# Nanobody design against a bacterial acetyltransferase

The target was a bacterial acetyltransferase, or possibly one domain of it. The site lay mostly on loops, where aromatic rings and prolines sit among basic side chains.

Target sequence: MATVLIEKRATVSQGAHLCAGTHDINDPTHPLVTRPISIGQSAWIAAEAFVGPGVTIARSTVVGARAVVFRDTEEFGVYTGNPAKLVKHRDRASAESTDG

Starting nanobody: QVQLQESGGGLVQPGGSLRLSCAASGSTSDIYMDGWYRQAPGKQRELVAAIFDSYFKYYADSVKGRFTISRDNAKNTVYLQMNSLKPEDTAVYYCTAYEYNSKDDYWGQGTQVTVSS

Co-folded model of the target and the binder:
């Protein structure tokens, strides 16, 4: 069972924190809580951003530097701030550029 | 709609302790995160501690082992026990609650914590 799934061409920059939550092994009184993080194809998680447990970062999303994301994102969305908000959508042509 | 009321801030000497409280009023059906942020003058806000889904806890590296977040569901109140306080902990502390489905976030007005000899 993976706690973080990172898809093709996604970038996770230095200092980014992917806070994948799992069941506290030392607390057997709670139901199993698995909150894996999924980073979609071609998404970009910029430096020192924070992604909370259970969040799906949709394909081609940009999460800005130091942004704090607690919700699933929209494809091609640009998210900034703490907590992060959608500020715009990327142009699909530029967002789907390939690494050579 | 949720309102958050903070208490417990103040002036304390290095090495001392404070307990912050955040009482929630109103109704929420789907709290994803209850948390404490802090902001020192001239600095960006930082997430200090959080409880996700009323269960999973997170602490910033700078406070691990000194701060403890907890929740009293009967009182709908979240606590931050701050021990072994240092001058670098001086900041305005904000409690927050964050709903998953509505995308609403709620913030208290902030309580000042000052650690000074």
């Amino acid at each position: 069972m993976a706690t973080v799934l990172i898809e093709k061409r996604a970038t996770v920059s230095q200092g980014a924190h992917l806070c994948a939550g799992t069941h506290d092994i030392n607390d057997p009184t709670h139901p199993l809580v698995t909150r894996p993080i999924s980073i979609g194809q071609s998404a970009w998680i910029a430096a020192e951003a924070f992604v909370g447990p259970g969040v799906t970062i949709a394909r081609s999303t940009v999460v800005g530097a130091r942004a704090v994301v607690f919700r699933d994102t929209e494809e091609f969305g640009v998210y900034t701030g703490n907590p992060a908000k959608l500020v715009k959508h990327r142009d699909r042509a530029s967002a789907e550029s390939t690494d050579g | 709609q949720v309102q958050l009321q903070e208490s417990g801030g103040g002036l304390v000497q290095p090495g001392g302790s404070l307990r912050l409280s955040c009482a929630a009023s109103g109704s929420t059906s789907d709290i994803y995160m209850d948390g404490w942020y802090r902001q020192a003058p001239g600095k960006q806000r930082e997430l200090v501690a959080a409880i996700f889904d009323s269960y999973f806890k997170y602490y910033a590296d700078s406070v691990k082992g000194r701060f403890t977040i907890s929740r009293d569901n009967a009182k709908n109140t979240v606590y931050l026990q701050m021990n072994s306080l240092k001058p670098e902990d001086t900041a305005v502390y904000y409690c927050t609650a964050y709903e998953y489905n509505s995308k609403d976030d709620y913030w208290g007005q902030g309580t000042q914590v000052t650690v000074s000899s």

All structures here were computed, and all binding outcomes were predicted from them, not measured. Numbering runs sequentially along each chain and follows no antibody scheme. Each step changed the parent, the best nanobody up to that point.

## CDR2 and CDR3

Step 1 was Ser54→Gly + Phe56→Gly + Tyr98→Leu + Lys103→Arg. The starting nanobody could not be placed reliably on the target, so these residues had no assignable contacts. After the changes, it showed a predicted loss in affinity. The variant could not be placed either, leaving no structural explanation.

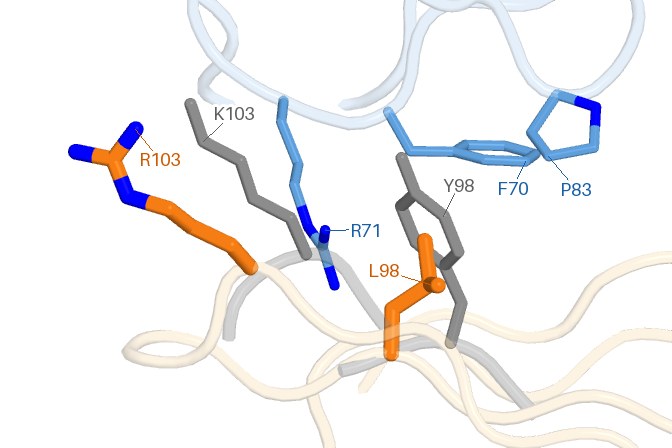
Tyr98→Leu and Lys103→Arg with the target's Phe70, Arg71 and Pro83, showing old side chains in gray, new ones in orange and target residues in blue. Only one of the repeated predictions is pictured each time, with dashes for its possible hydrogen bonds; the text counts only contacts that most of the models share.

Step 2 was Asp53→Tyr, at a CDR2 position with no established partner. The complex was predicted to form more readily, and the variant became the parent. Tyr53 lay against the target's Arg35 and Pro53 and hydrogen-bonded to that proline's backbone. A broad ring with a polar tip probably helped to settle the loop.

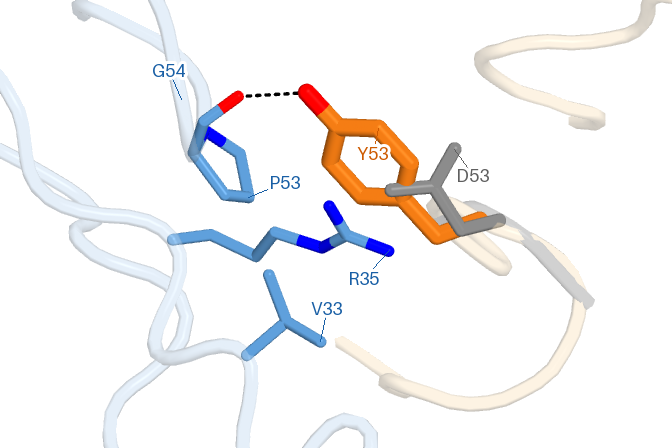
Asp53→Tyr with the target's Arg35 and Pro53.

Step 3 was Ser102→Asp in CDR3, where the serine made a backbone hydrogen bond to the target's Arg71. The variant's interface was modelled to bind worse, and its placement became uncertain. A backbone bond needs no particular side chain, so the contacts did not explain this. A nearby arginine was evidently no guarantee that an acid would help.

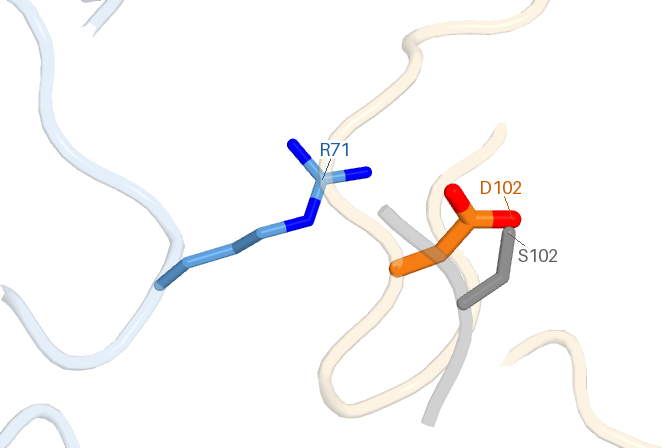
Ser102→Asp, overlaid on the parent's pose, with the target's Arg71.

Step 4 was Tyr58→Trp + Lys103→Ile. Tyr58 rested on the target's His17, Cys19 and Phe50, while Lys103 grazed its Arg71. Predicted binding was impaired, and no dependable pose emerged. Tryptophan may have been too bulky, though the lysine's replacement could also have mattered.

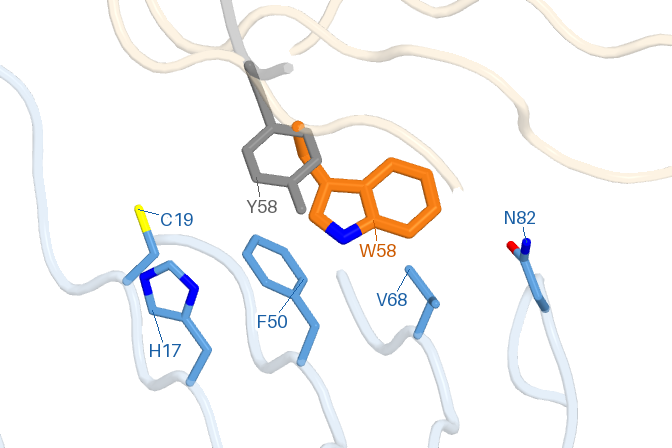
Tyr58→Trp with the target's His17, Cys19 and Phe50.

Step 5 was Phe52→Leu + Lys103→Asp. Phe52 sat among the target's Phe50, Pro53 and Phe70, and Lys103 lightly touched its Arg71. Once these changes were introduced, the nanobody became a far weaker binder in the prediction, without a settled position. Leucine lacks the flat face that suits aromatic and proline rings, but the charge reversal came with it.

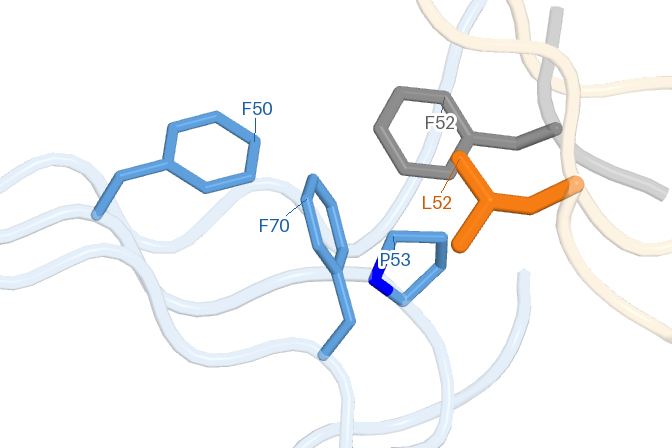
Phe52→Leu with the target's Phe50, Pro53 and Phe70.

Step 6 was Tyr53→Leu + Phe56→Leu + Tyr58→Phe + Asp105→Gly. On the target, Tyr53 engaged Arg35 and Pro53, Phe56 covered Gly21, Tyr58 met His17, Cys19 and Phe50, and Asp105 brushed Pro83. The set was expected to weaken binding greatly. No reliable pose remained, and the loss of Tyr53's hydrogen bond was just one possible cause.

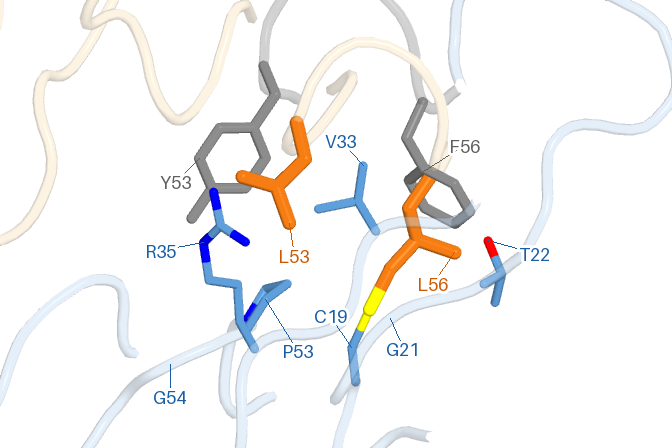
Phe56→Leu and Tyr53→Leu with the target's Gly21, Arg35 and Pro53.

## Around the target's Arg35 and Arg71

Step 7 was Tyr55→Leu + Phe56→Ile + Tyr98→Val + Ser102→Asp. On the target, Tyr55 hydrogen-bonded to Arg35, Phe56 lay over Gly21, Tyr98 contacted Phe70 and Pro83, and Ser102 made its backbone bond to Arg71. The nanobody showed a predicted gain in affinity, and all four changes were carried forward.

Leu55 now met the target's Val33, and Ile56 spread across its Gly21, Val33, Thr34, Arg35 and Pro53. Val98 kept the contact with the target's Phe70, and Asp102 kept the backbone bond. The binder's Tyr37 and Asp105 settled against the target's Pro83, and Asp105 formed a salt bridge with its Arg71. Smaller side chains may have allowed a closer fit. Asp102, unfavorable alone, was at least tolerated in this company.

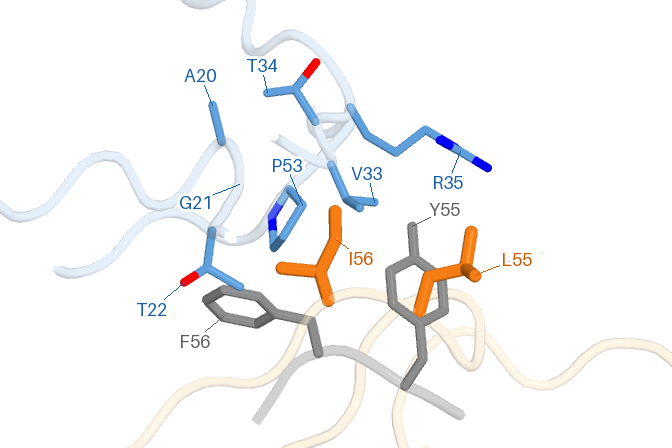
Phe56→Ile and Tyr55→Leu with the target's Gly21, Val33, Thr34, Arg35 and Pro53.

Step 8 was Tyr53→Asp + Tyr58→His + Glu99→Leu. On the target, Tyr53 lay along Arg35, Pro53 and Gly54 and bonded to the proline's backbone, Tyr58 touched Cys19 and Phe50, and Glu99 made a backbone bond to Arg71. The complex was predicted to form more readily, so this became the parent.

The restored Asp53 formed a salt bridge with the target's Arg35. His58 stayed on its Phe50, Leu99 only skimmed its Arg71, and the binder's Arg45 lost a backbone bond to its Asn82. With Ile56 now covering the target's Pro53, charge pairing may have been worth more than a ring at binder position 53, although no change was isolated.

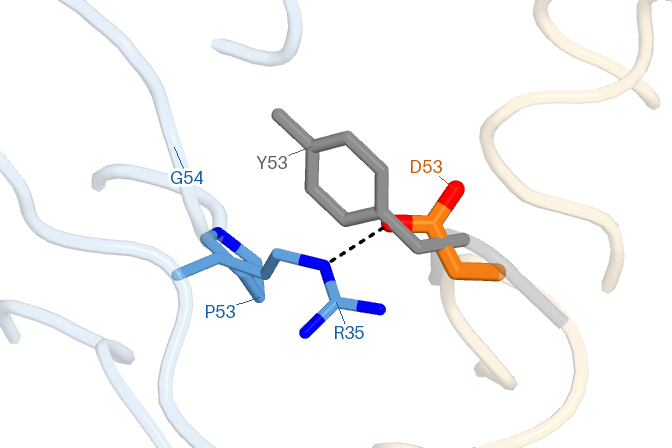
Tyr53→Asp with the target's Arg35 and Pro53.

## The target's aromatic patch and its borders

Step 9 was Phe52→Val + Lys103→Trp. Phe52 contacted the target's Phe50, Pro53 and Phe70, and Lys103 lay at the fringe of its Arg71 and Lys85. The interface was modelled to bind far worse, with no trustworthy pose. Valine was probably too short to span the patch, though the bulky tryptophan may have contributed.

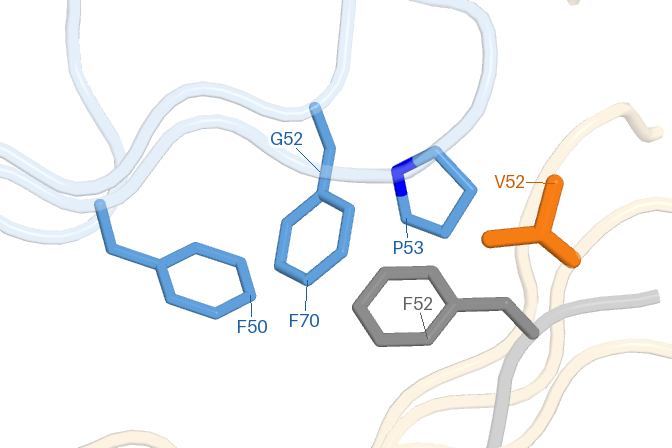
Phe52→Val with the target's Phe50, Pro53 and Phe70.

Step 10 was Phe52→Leu + Asp53→Tyr + Asp105→Thr. Phe52 occupied the same patch, Asp53 paired with the target's Arg35, and Asp105 bridged its Arg71 and Lys85 while touching its Pro83. Predicted binding was severely impaired, and the placement became unreliable. Removing a central ring along with both acids' salt bridges probably cost too much.

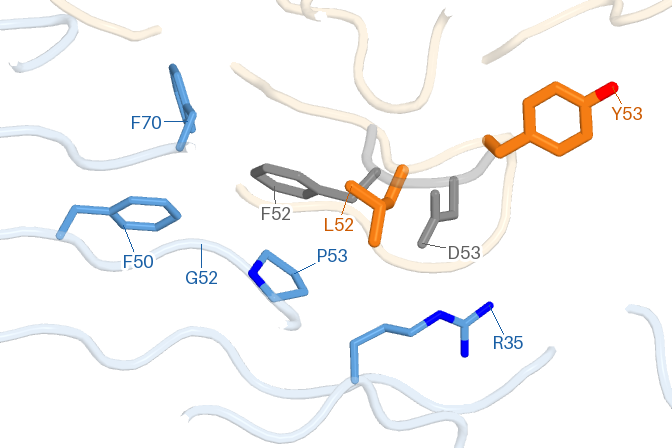
Phe52→Leu and Asp53→Tyr, overlaid on the parent's pose, with the target's Arg35, Phe50, Pro53 and Phe70.

Step 11 was Tyr32→Gln in CDR1. The tyrosine lay against the target's Pro53 and Phe70 and hydrogen-bonded to the proline's backbone. With this change, the nanobody became a much weaker binder in the model. Gln32 bonded to the backbone of the target's Phe70 instead, and the ring packing was gone. A substitute hydrogen bond apparently could not replace tyrosine's combination of ring and well-placed hydroxyl.

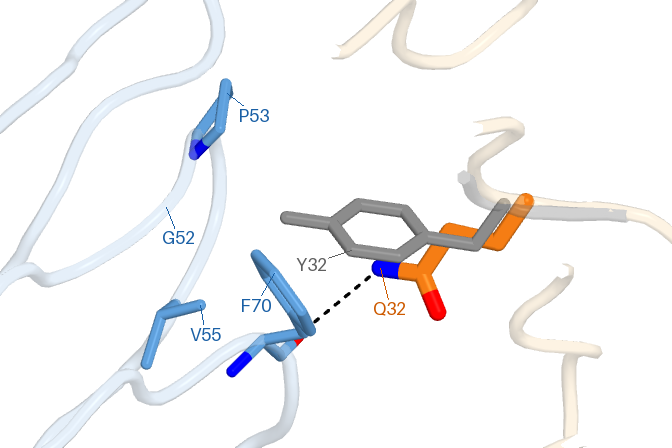
Tyr32→Gln with the target's Pro53 and Phe70.

Step 12 was Tyr32→Trp + His58→Val + Leu99→Asp + Asp105→Ile. On the target, Tyr32 held Pro53 and Phe70, His58 met Phe50, Leu99 grazed Arg71, and Asp105 engaged Arg71, Lys85 and Pro83. The set was expected to weaken binding sharply, and it gave no credible pose. Tryptophan is aromatic but cannot reproduce tyrosine's shape or hydroxyl, and the lost salt bridges were an equally plausible cause.

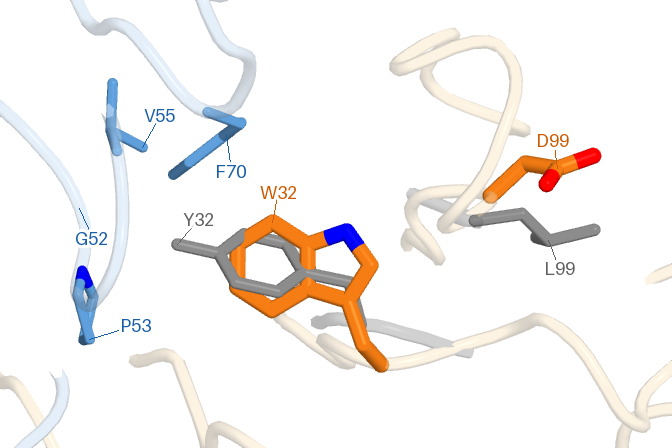
Tyr32→Trp and Leu99→Asp, overlaid on the parent's pose, with the target's Pro53 and Phe70.

Step 13 was Phe52→Tyr + Leu55→Gly + Val98→Leu + Leu99→Ile. Phe52 filled the aromatic patch, and Val98 touched the target's Phe70. Leu55 skirted the target's Thr22, Asp24, Val33 and Arg35, and Leu99 its Arg71. The nanobody showed a large predicted loss in affinity and could not be placed with confidence. Even an added hydroxyl may fit the patch poorly, but the accompanying changes obscured the cause.

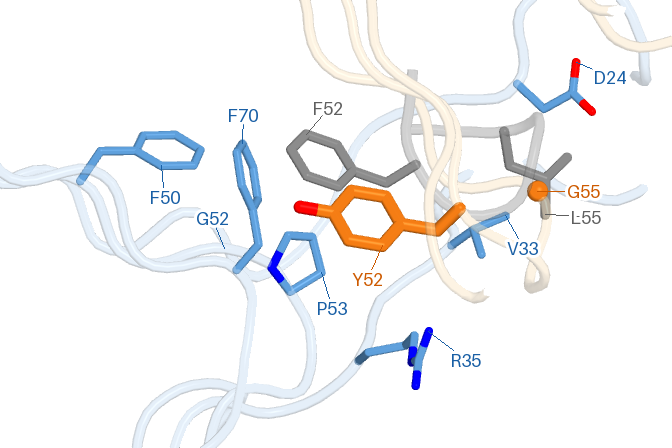
Phe52→Tyr and Leu55→Gly with the target's Val33, Phe50, Pro53 and Phe70.

## CDR2 and CDR3, from rim to center

Step 14 was Ser54→Gly + Lys57→Thr + Tyr100→Arg. Lys57 brushed the target's Thr22, and the other residues had no persistent partner. The complex was predicted to form about as readily, and the parent was kept. Thr57 retained the light touch, while Gly54 and Arg100 remained free, as might be expected at the rim. The binder's Lys103 gained a backbone hydrogen bond to the target's Lys85, without evident benefit.

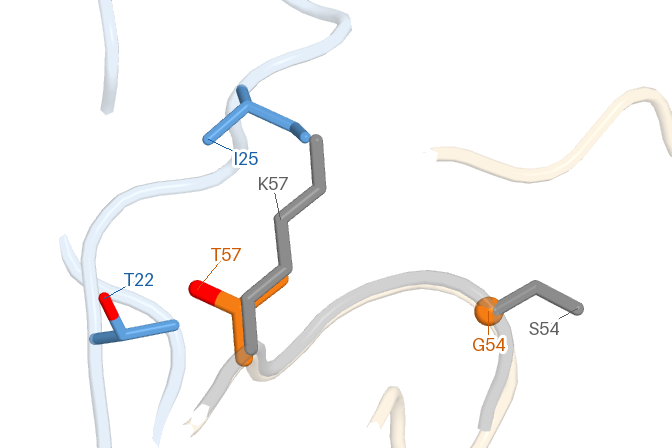
Lys57→Thr and Ser54→Gly with the target's Thr22 and Ile25.

Step 15 was Tyr100→Arg alone, replacing a side chain with no lasting target contact. The interface was modelled to bind about the same, and the parent again stayed. Arginine found no partner either, suggesting that this position faced solvent.

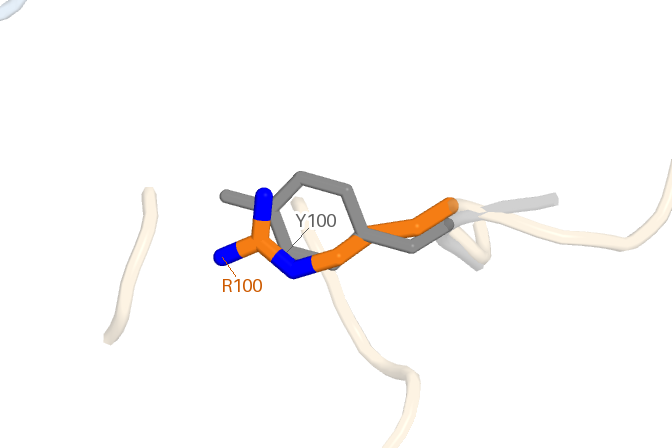
Tyr100→Arg, with no target residue close enough to draw.

Step 16 was Phe52→Ala + Leu55→Val + Lys103→Phe + Asp104→Tyr. Phe52 sat in the aromatic patch, and Asp104 made a backbone bond to the target's Arg71. Leu55 made glancing contacts around the target's Val33, as did Lys103 with its Arg71 and Lys85. Predicted binding was greatly impaired, with no stable placement. Alanine probably left a gap in the patch, and losing an acid beside arginine may have added to the cost.

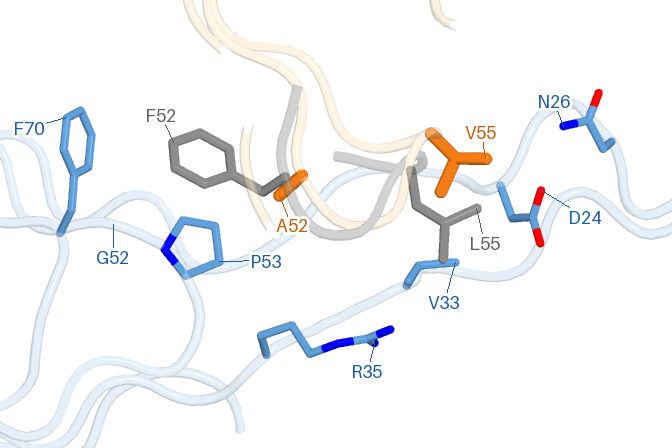
Phe52→Ala and Leu55→Val, overlaid on the parent's pose, with the target's Val33, Pro53 and Phe70.

Step 17 was Ser54→Gly + Asn101→Gly, at positions lacking steady target contact. Once both were introduced, the nanobody became a tighter binder in the prediction, and both were kept. Neither glycine gained a partner, but Lys103 again made its backbone bond to the target's Lys85. That bond had appeared in step 14 without a gain, so the contacts did not explain the result. Glycine may have eased the loops' turns.

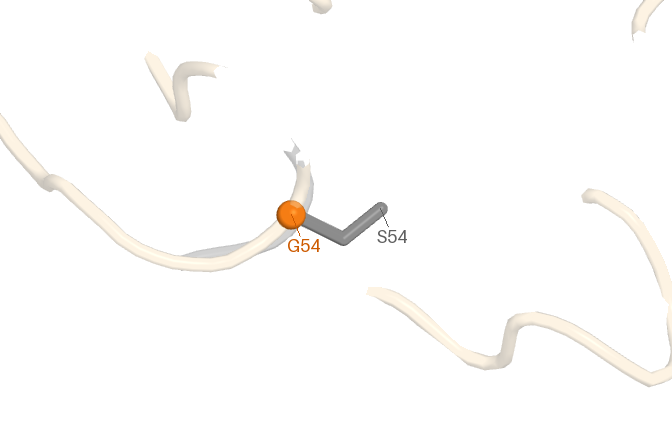
Ser54→Gly, with no target residue close enough to draw.

## What the target wants from a binder

The step 17 design was the best overall, with a confidently modelled interface and far better predicted binding than the start. It carried Ser54→Gly + Tyr55→Leu + Phe56→Ile + Tyr58→His + Tyr98→Val + Glu99→Leu + Asn101→Gly + Ser102→Asp.

Final nanobody: QVQLQESGGGLVQPGGSLRLSCAASGSTSDIYMDGWYRQAPGKQRELVAAIFDGLIKHYADSVKGRFTISRDNAKNTVYLQMNSLKPEDTAVYYCTAVLYGDKDDYWGQGTQVTVSS

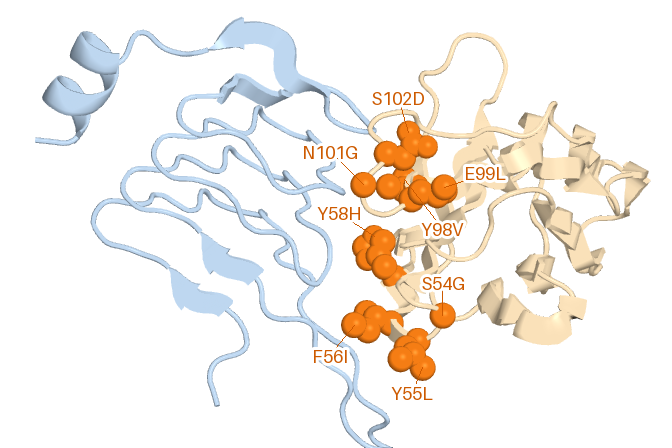
The whole final complex, with the target pale blue, the binder pale orange and side chains that differ from the start as orange spheres.

The predictions favored an aromatic center, with Tyr32 and Phe52 against the target's Pro53 and Phe70, supported by Met33 and Val98 on its Phe70 and His58 on its Phe50. Beside this, they favored aliphatic Leu55 and Ile56 around the target's Val33. Framework Tyr37 and Trp107 covered its Pro83.

The target's basic residues suited well-placed acids: Asp53 for its Arg35, and Asp105 for its Arg71 and Lys85. Binder residues 102 to 104 added backbone hydrogen bonds there. Away from direct contact, the glycines at 54 and 101 were favored together, and position 100 accepted tyrosine or arginine.

The predictions argued against replacing Tyr32, the clearest single-change evidence. Every variant that replaced Phe52, Lys103 or Asp105 also fared worse, though always alongside other changes. Results at binder positions 53 and 102 varied with context, so they favored judging each acid together with the packing around it.